Mutating a nanobody against a Prochlorococcus Trp-rich protein

A lysine lies in the middle of the binding site on the TIGR02450 family Trp-rich protein of Prochlorococcus. It offers a partner a positive charge, a long hydrocarbon stem and the backbone of a beta strand. No experiments lie behind what follows: structures and binding effects alike are computational predictions.

The target sequence is: MKWPPTLCWTAPKTINGNRHFQVKAYGGKNEDRWVDIFPTKNKKDIKRISWAKLKSEWTTGWLRLPKDKV

The starting nanobody is: QVQLQESGGGLVQAGGSLRLSCAASGRTGSLKLSGWYRQAPGKEREFVATINWNGGTDYADSVKGRFTISRDNAKNTVYLQMNSLKPEDTAVYYCAADTFDITPSEDVFILFDYWGQGTQVTVSS

A model of the two together, with the target as the first chain:
Amino acid sequence: MKWPPTLCWTAPKTINGNRHFQVKAYGGKNEDRWVDIFPTKNKKDIKRISWAKLKSEWTTGWLRLPKDKV
Amino acid sequence: QVQLQESGGGLVQAGGSLRLSCAASGRTGSLKLSGWYRQAPGKEREFVATINWNGGTDYADSVKGRFTISRDNAKNTVYLQMNSLKPEDTAVYYCAADTFDITPSEDVFILFDYWGQGTQVTVSS
């Protein structure tokens, strides 16, 4: 997975009712690279994740989820 | 919920100066970050300058020493003073703003929520 990050991500599991996230900002160098993400449903809830964790544990894009998504 | 409007663009001779303005309206009290970007024909939009709510600024290397970003909080307006203009500065200039509080730089890339419509700056030789 190459830098810079793609804009859309799916979490490996539900986080506070959310699976789909967007990138707000990114920066840093080498192992200190970071990405700020927010759930698509709440753009004020911005959290920082290391690039290493994002690229290794999360999936790019917004995966299709089951219809009963709450 | 926030509208941005640029003004002050135009035609100027190389070596000249222009001052761009970006007036913000709507729910402006939550804005933490403002910036200027530019796009020349056939090129990608590029970072020019940012200013945060604390007054911290950052600039692209290509404009350092020639351009100054500033803000007037009473008028909800951000300015870009452009001096020693070169033909390479010819572009559409966009202002951008966001409620997100991050220190901008050439090594920090921010996906701004609010954008103006752009103002043309043309620098003739």

Residues are numbered sequentially along each chain, not by an antibody scheme. The lysine, target K24, forms salt bridges with D98 and D113 in the nanobody's CDR3 loop. In the same loop, F109 and L111 pair their backbones with target Y26 and K24, F100 rests against target K24 and I46, and I102 and V108 lie against target W34. Each mutant is made from and compared with the template, the best design so far. All mutations are in the nanobody.

The first mutant combines I102P and L111P and is predicted to bind far more weakly. I102 normally touches target W34, while L111 meets target L7, V23 and K24. The mutant cannot be placed reliably. Proline lacks an amide hydrogen and could disrupt strand pairing, although either mutation may be responsible.

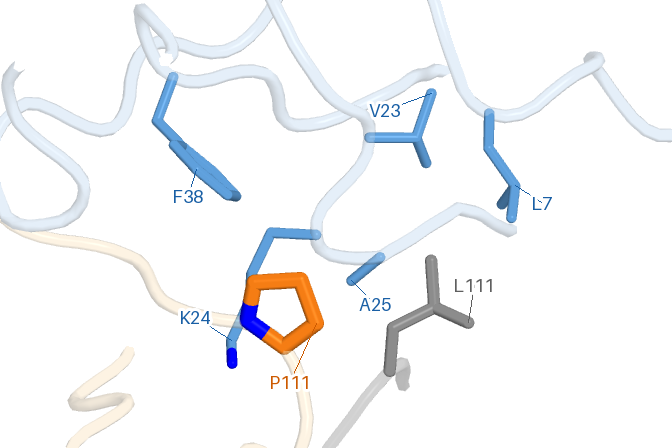
L111P is overlaid on the template's pose near target L7, V23 and K24, with the old side chain gray, the new one orange and target residues blue. The close-ups each come from a single predicted structure, whose polar contacts are dashed; the description keeps to bonds found in a majority of the models.

D113N is predicted to diminish binding. The aspartate forms salt bridges with target K24 and K43, whereas asparagine only grazes K24. Since the two side chains are similar in shape, the lost charge is the likely cause.

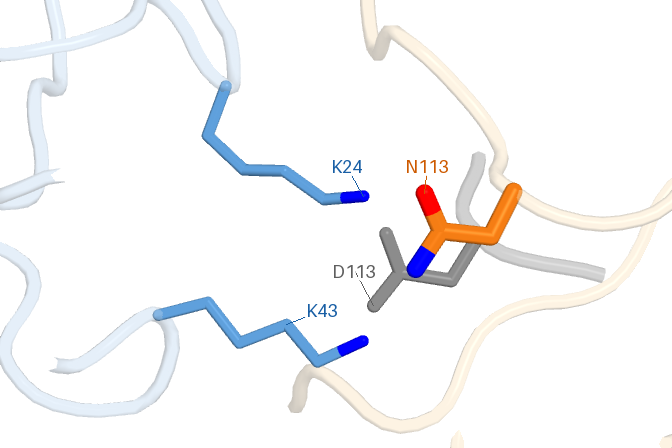
D113N is shown with target K24 and K43.

With F100W and I110E, predicted binding is greatly reduced. In the template, F100 lies against target K24 and I46, and I110 brushes K24 and A25. No dependable complex emerges for the mutant, so the effects of added bulk and added charge cannot be separated.

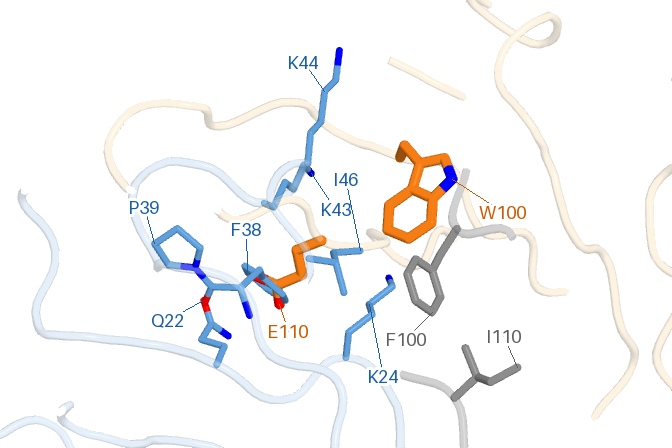
F100W and I110E are overlaid on the template's pose near target K24, F38, K43 and I46.

L111I is predicted to boost binding greatly, and the mutant becomes the template. Isoleucine keeps the backbone hydrogen bonds to target K24 and the packing against L7 and K24, but gives up V23. Nanobody F100 also gains contact with target A25. Beta-branched residues favor extended backbones, so isoleucine may steady the paired strand.

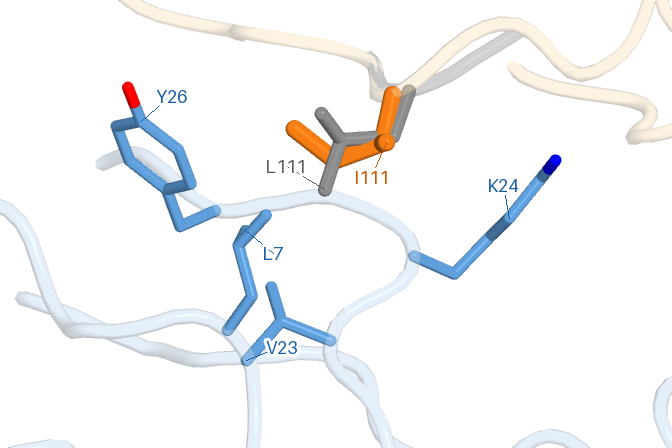
L111I is shown among target L7, V23, K24 and Y26.

The pairing of G56S with I111L is predicted to be deleterious. Position 56, in CDR2, makes no lasting target contact with either residue. Leucine retains the backbone bonds but trades target L7 for V23. Given the preceding result, the return to leucine probably explains the loss.

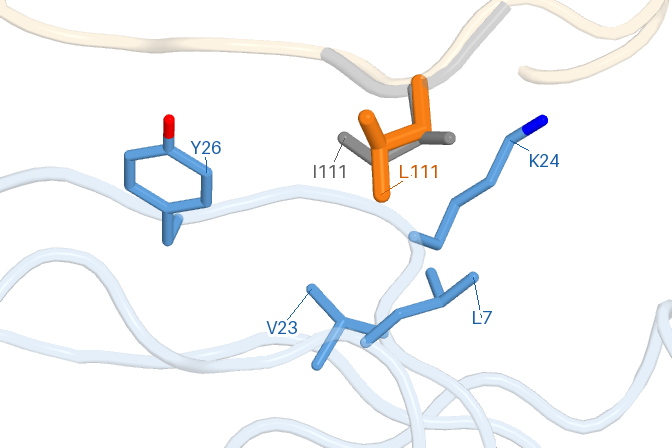
I111L is shown among target L7, V23, K24 and Y26.

With D58A and F112W, predicted binding is improved, and both mutations join the template. Position 58 in CDR2 has no steady target contact before or after. Tryptophan at 112 just reaches target K24, where phenylalanine had no lasting contact. So light a touch hardly explains the gain, and neither mutation can be credited alone.

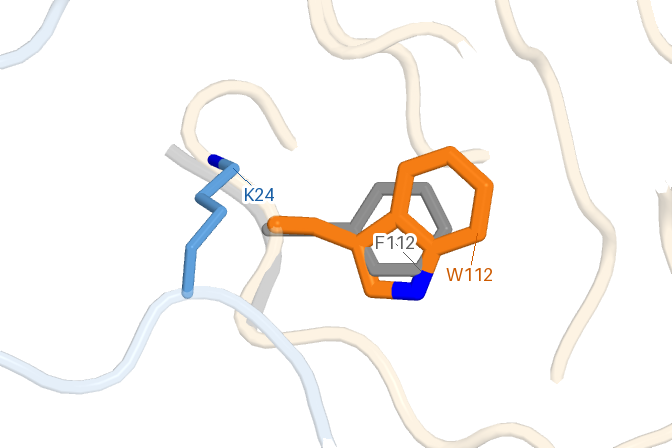
F112W is shown beside target K24.

A mutant carrying D107P and I111P is predicted to bind much more weakly. In the current template, the backbones of D107 and I111 hydrogen-bond to those of target G28 and K24, respectively. The prolines leave no reliable binding arrangement, plausibly because their rings interfere with this pairing.

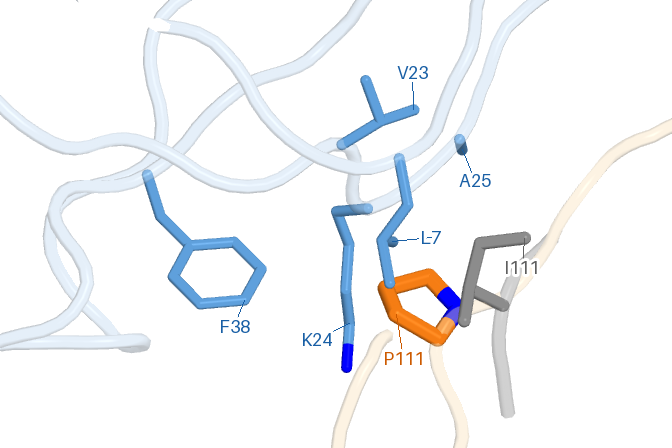
I111P is shown with target L7, V23, K24 and A25.

Together, F100W and I102W are predicted to diminish binding. F100 now occupies a patch formed by target K24, A25, D36 and I46, and tryptophan keeps all but D36. W102 loses the contact with target W34, and the bond from nanobody D107 to target G28 disappears. The two large rings may be difficult to accommodate together.

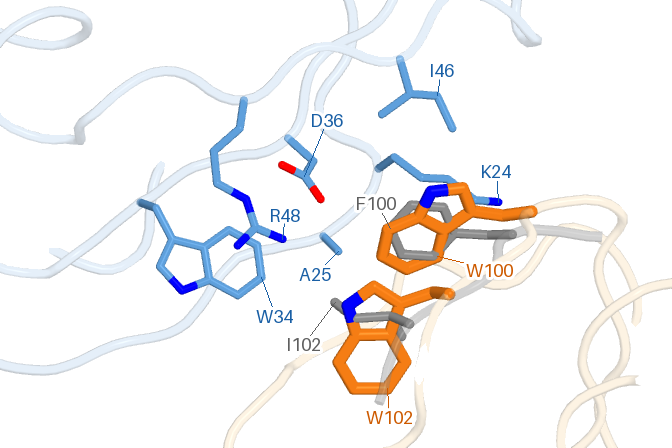
F100W and I102W are shown with target K24, A25, W34, D36 and I46.

The combination of F100Y and F109M is predicted to be neutral and is not carried forward. Tyrosine fills the same patch and adds a hydrogen bond to target D36. Methionine preserves both packing and backbone pairing with target Y26, but nanobody D107 loses its bond to G28. Small gains and losses may cancel.

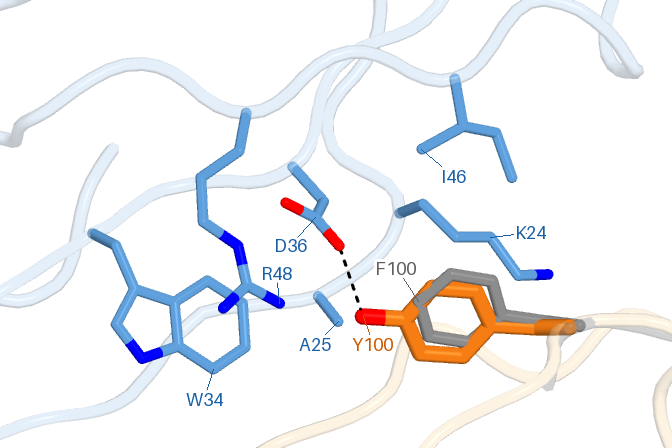
F100Y is shown with target K24, A25, D36 and I46.

I110M is predicted to be deleterious. Both side chains only skim target K24 and A25, yet nanobody F100 loses target A25 and D107 loses its bond to target G28. Replacing a beta-branched residue with a flexible one may loosen the surrounding loop.

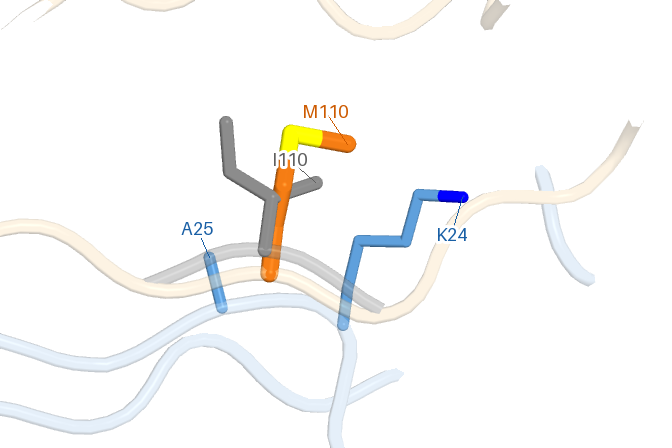
I110M is shown beside target K24 and A25.

When I111P is made alone, predicted binding is sharply reduced. Isoleucine's packing against target L7 and K24 and its backbone bonds to K24 give way to a complex too uncertain to interpret. This proline is thus sufficient for a large loss, probably because it cannot donate a hydrogen bond to the target strand.

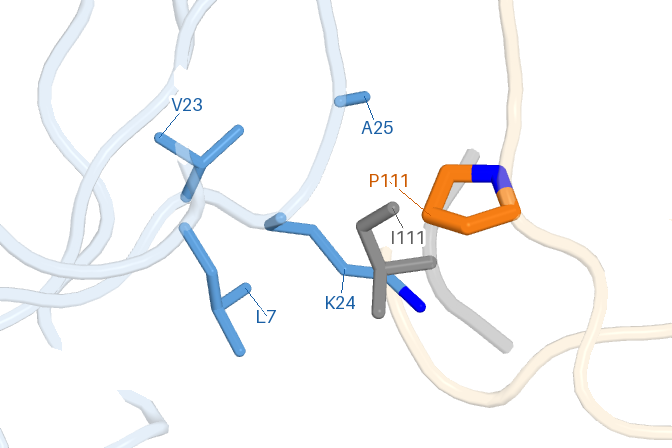
I111P is shown near target L7, V23, K24 and A25.

D98R with D113S is predicted to be strongly deleterious. The aspartates both pair with target K24, and D113 also pairs with K43. Without them the nanobody finds no well-defined position. The mutations remove negative charge and introduce a positive one, which probably turns attraction to these lysines into repulsion.

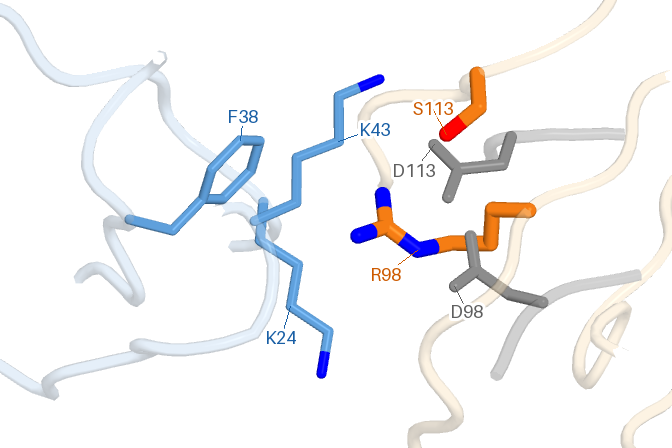
D98R and D113S are shown with target K24, F38 and K43.

The mutant with D107F and I111Q is predicted to bind far more weakly. F107 loses the backbone bond to target G28 and only grazes Y26, G27 and G28. Glutamine keeps isoleucine's contacts but brings a polar amide near hydrophobic target L7. Either this mismatch or the poorly packed phenyl ring could be costly.

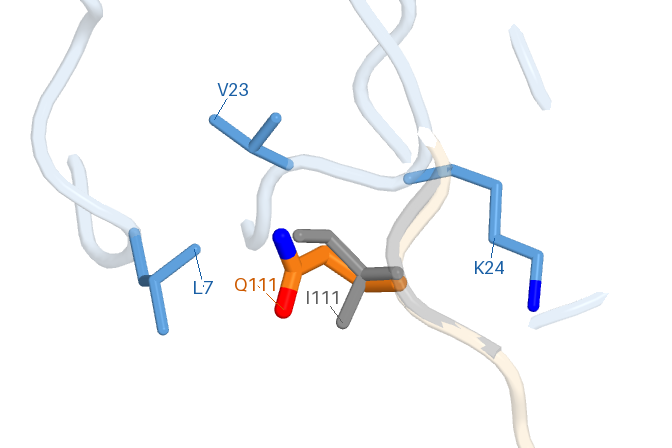
I111Q is shown with target L7, V23 and K24.

F109E and I111H are jointly predicted to diminish binding. Glutamate still lies against target Y26, histidine meets V23 as well as L7 and K24, and both keep their backbone bonds, although nanobody D107 loses its bond to G28. Polar side chains probably pay more to shed water at these largely nonpolar surfaces.

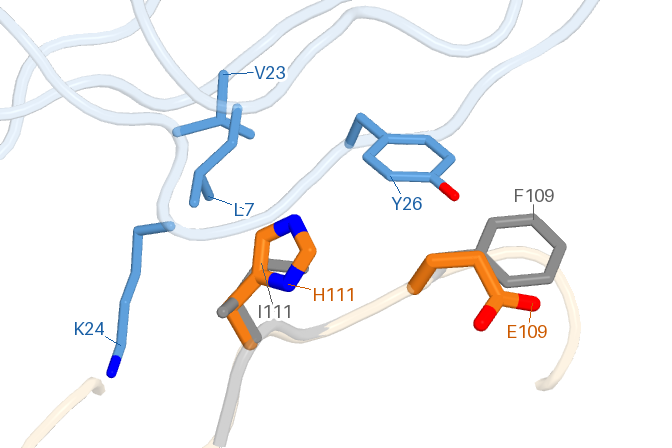
I111H and F109E are shown with target L7, V23, K24 and Y26.

For D98G, predicted binding is greatly reduced. Glycine abolishes this position's salt bridge to target K24, and the effect spreads: nanobody F100, I102 and D107 lose their respective interactions with target A25, W34 and G28. The aspartate appears to anchor the loop, and glycine's flexibility may compound its loss.

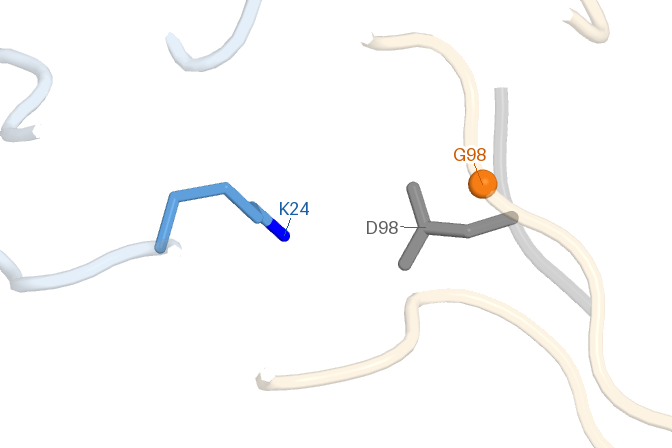
D98G is shown beside target K24.

F100E is predicted to diminish binding severely. Glutamate still touches target K24 and I46, but loses A25 and puts a negative charge close to target D36, where repulsion is likely. Nanobody D107 and I110 gain some packing, but D107 loses its bond to G28, I111 its packing against K24, and D113 its salt bridge to K43.

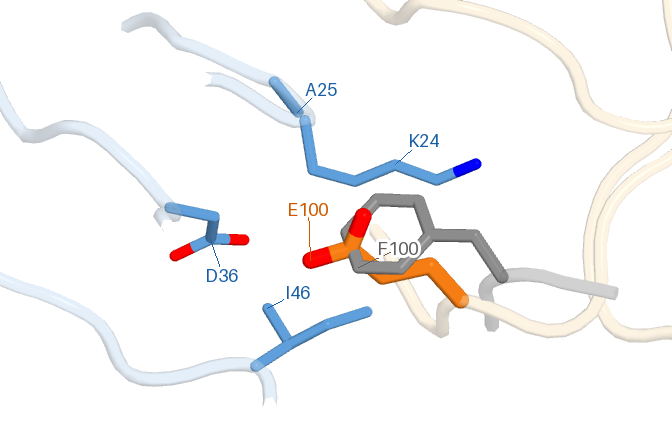
F100E is shown with target K24, A25, D36 and I46.

Combining F100V with I102W is predicted to be highly deleterious. Valine retains only target K24. W102 leaves target W34 for the patch that F100 occupied and hydrogen-bonds to D36, while nanobody D107 loses its bond to G28. Supplying the ring from another position may distort the loop.

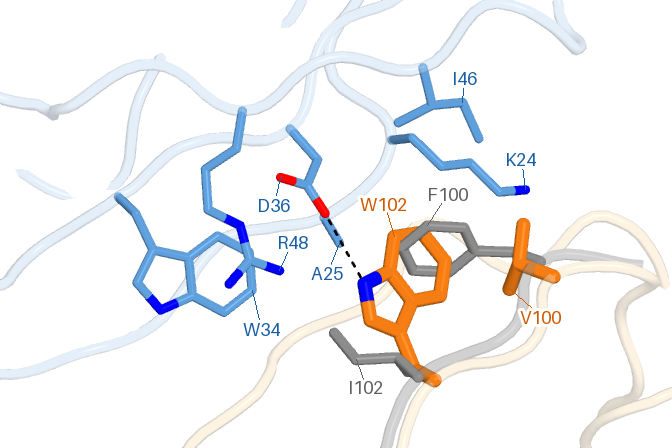
I102W and F100V are shown with target K24, A25, W34, D36 and I46.

With D107G, predicted binding is essentially unchanged, and the template is retained. Glycine loses the backbone bond to target G28 and only brushes Y26, G27 and G28, while nanobody I102 parts from target W34. These interactions therefore seem dispensable here, which cautions against blaming the G28 bond for earlier losses.

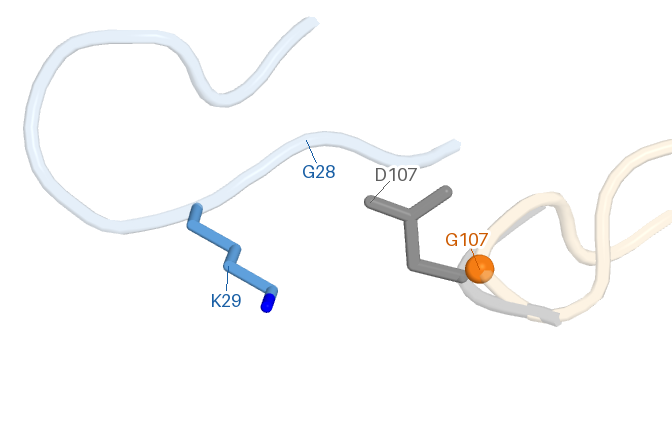
D107G is shown with target G28 and K29.

The best design carries D58A, L111I and F112W. Its interface is modelled with confidence, and it is predicted to bind far more tightly than the starting nanobody.

Its sequence is: QVQLQESGGGLVQAGGSLRLSCAASGRTGSLKLSGWYRQAPGKEREFVATINWNGGTAYADSVKGRFTISRDNAKNTVYLQMNSLKPEDTAVYYCAADTFDITPSEDVFIIWDYWGQGTQVTVSS

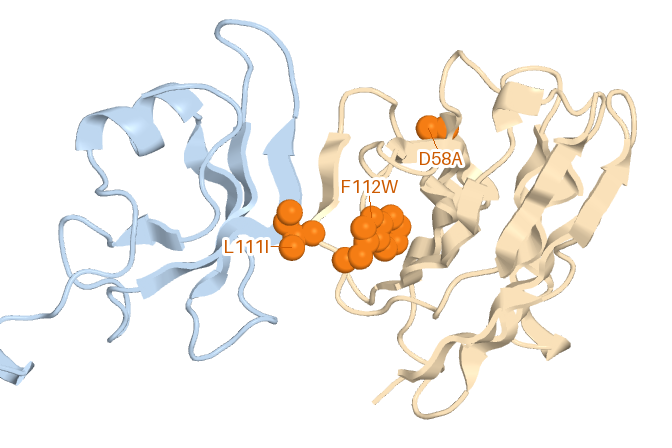
The final complex is shown with the target pale blue, the nanobody pale orange and the side chains changed by D58A, L111I and F112W as orange spheres.

The predictions favor a CDR3 that engages every part of target K24. Aspartates at nanobody positions 98 and 113 meet its charge, with D113 also reaching target K43. The backbones of 109 and 111 pair with the target strand, and isoleucine is the best residue tried at 111. It is also preferred to methionine at 110. Position 100 suits a phenyl ring against target K24, A25, D36 and I46, with tyrosine tolerated alongside methionine at 109. A58 and W112 are favored as a pair, while 107 can do without its side chain.

The predictions disfavor proline at 111, loss of either lysine-binding aspartate, and negative charge at 100 beside target D36. Polar residues at 109 and 111 and tryptophan at 102 also look unfavorable, although that evidence comes only from double mutants.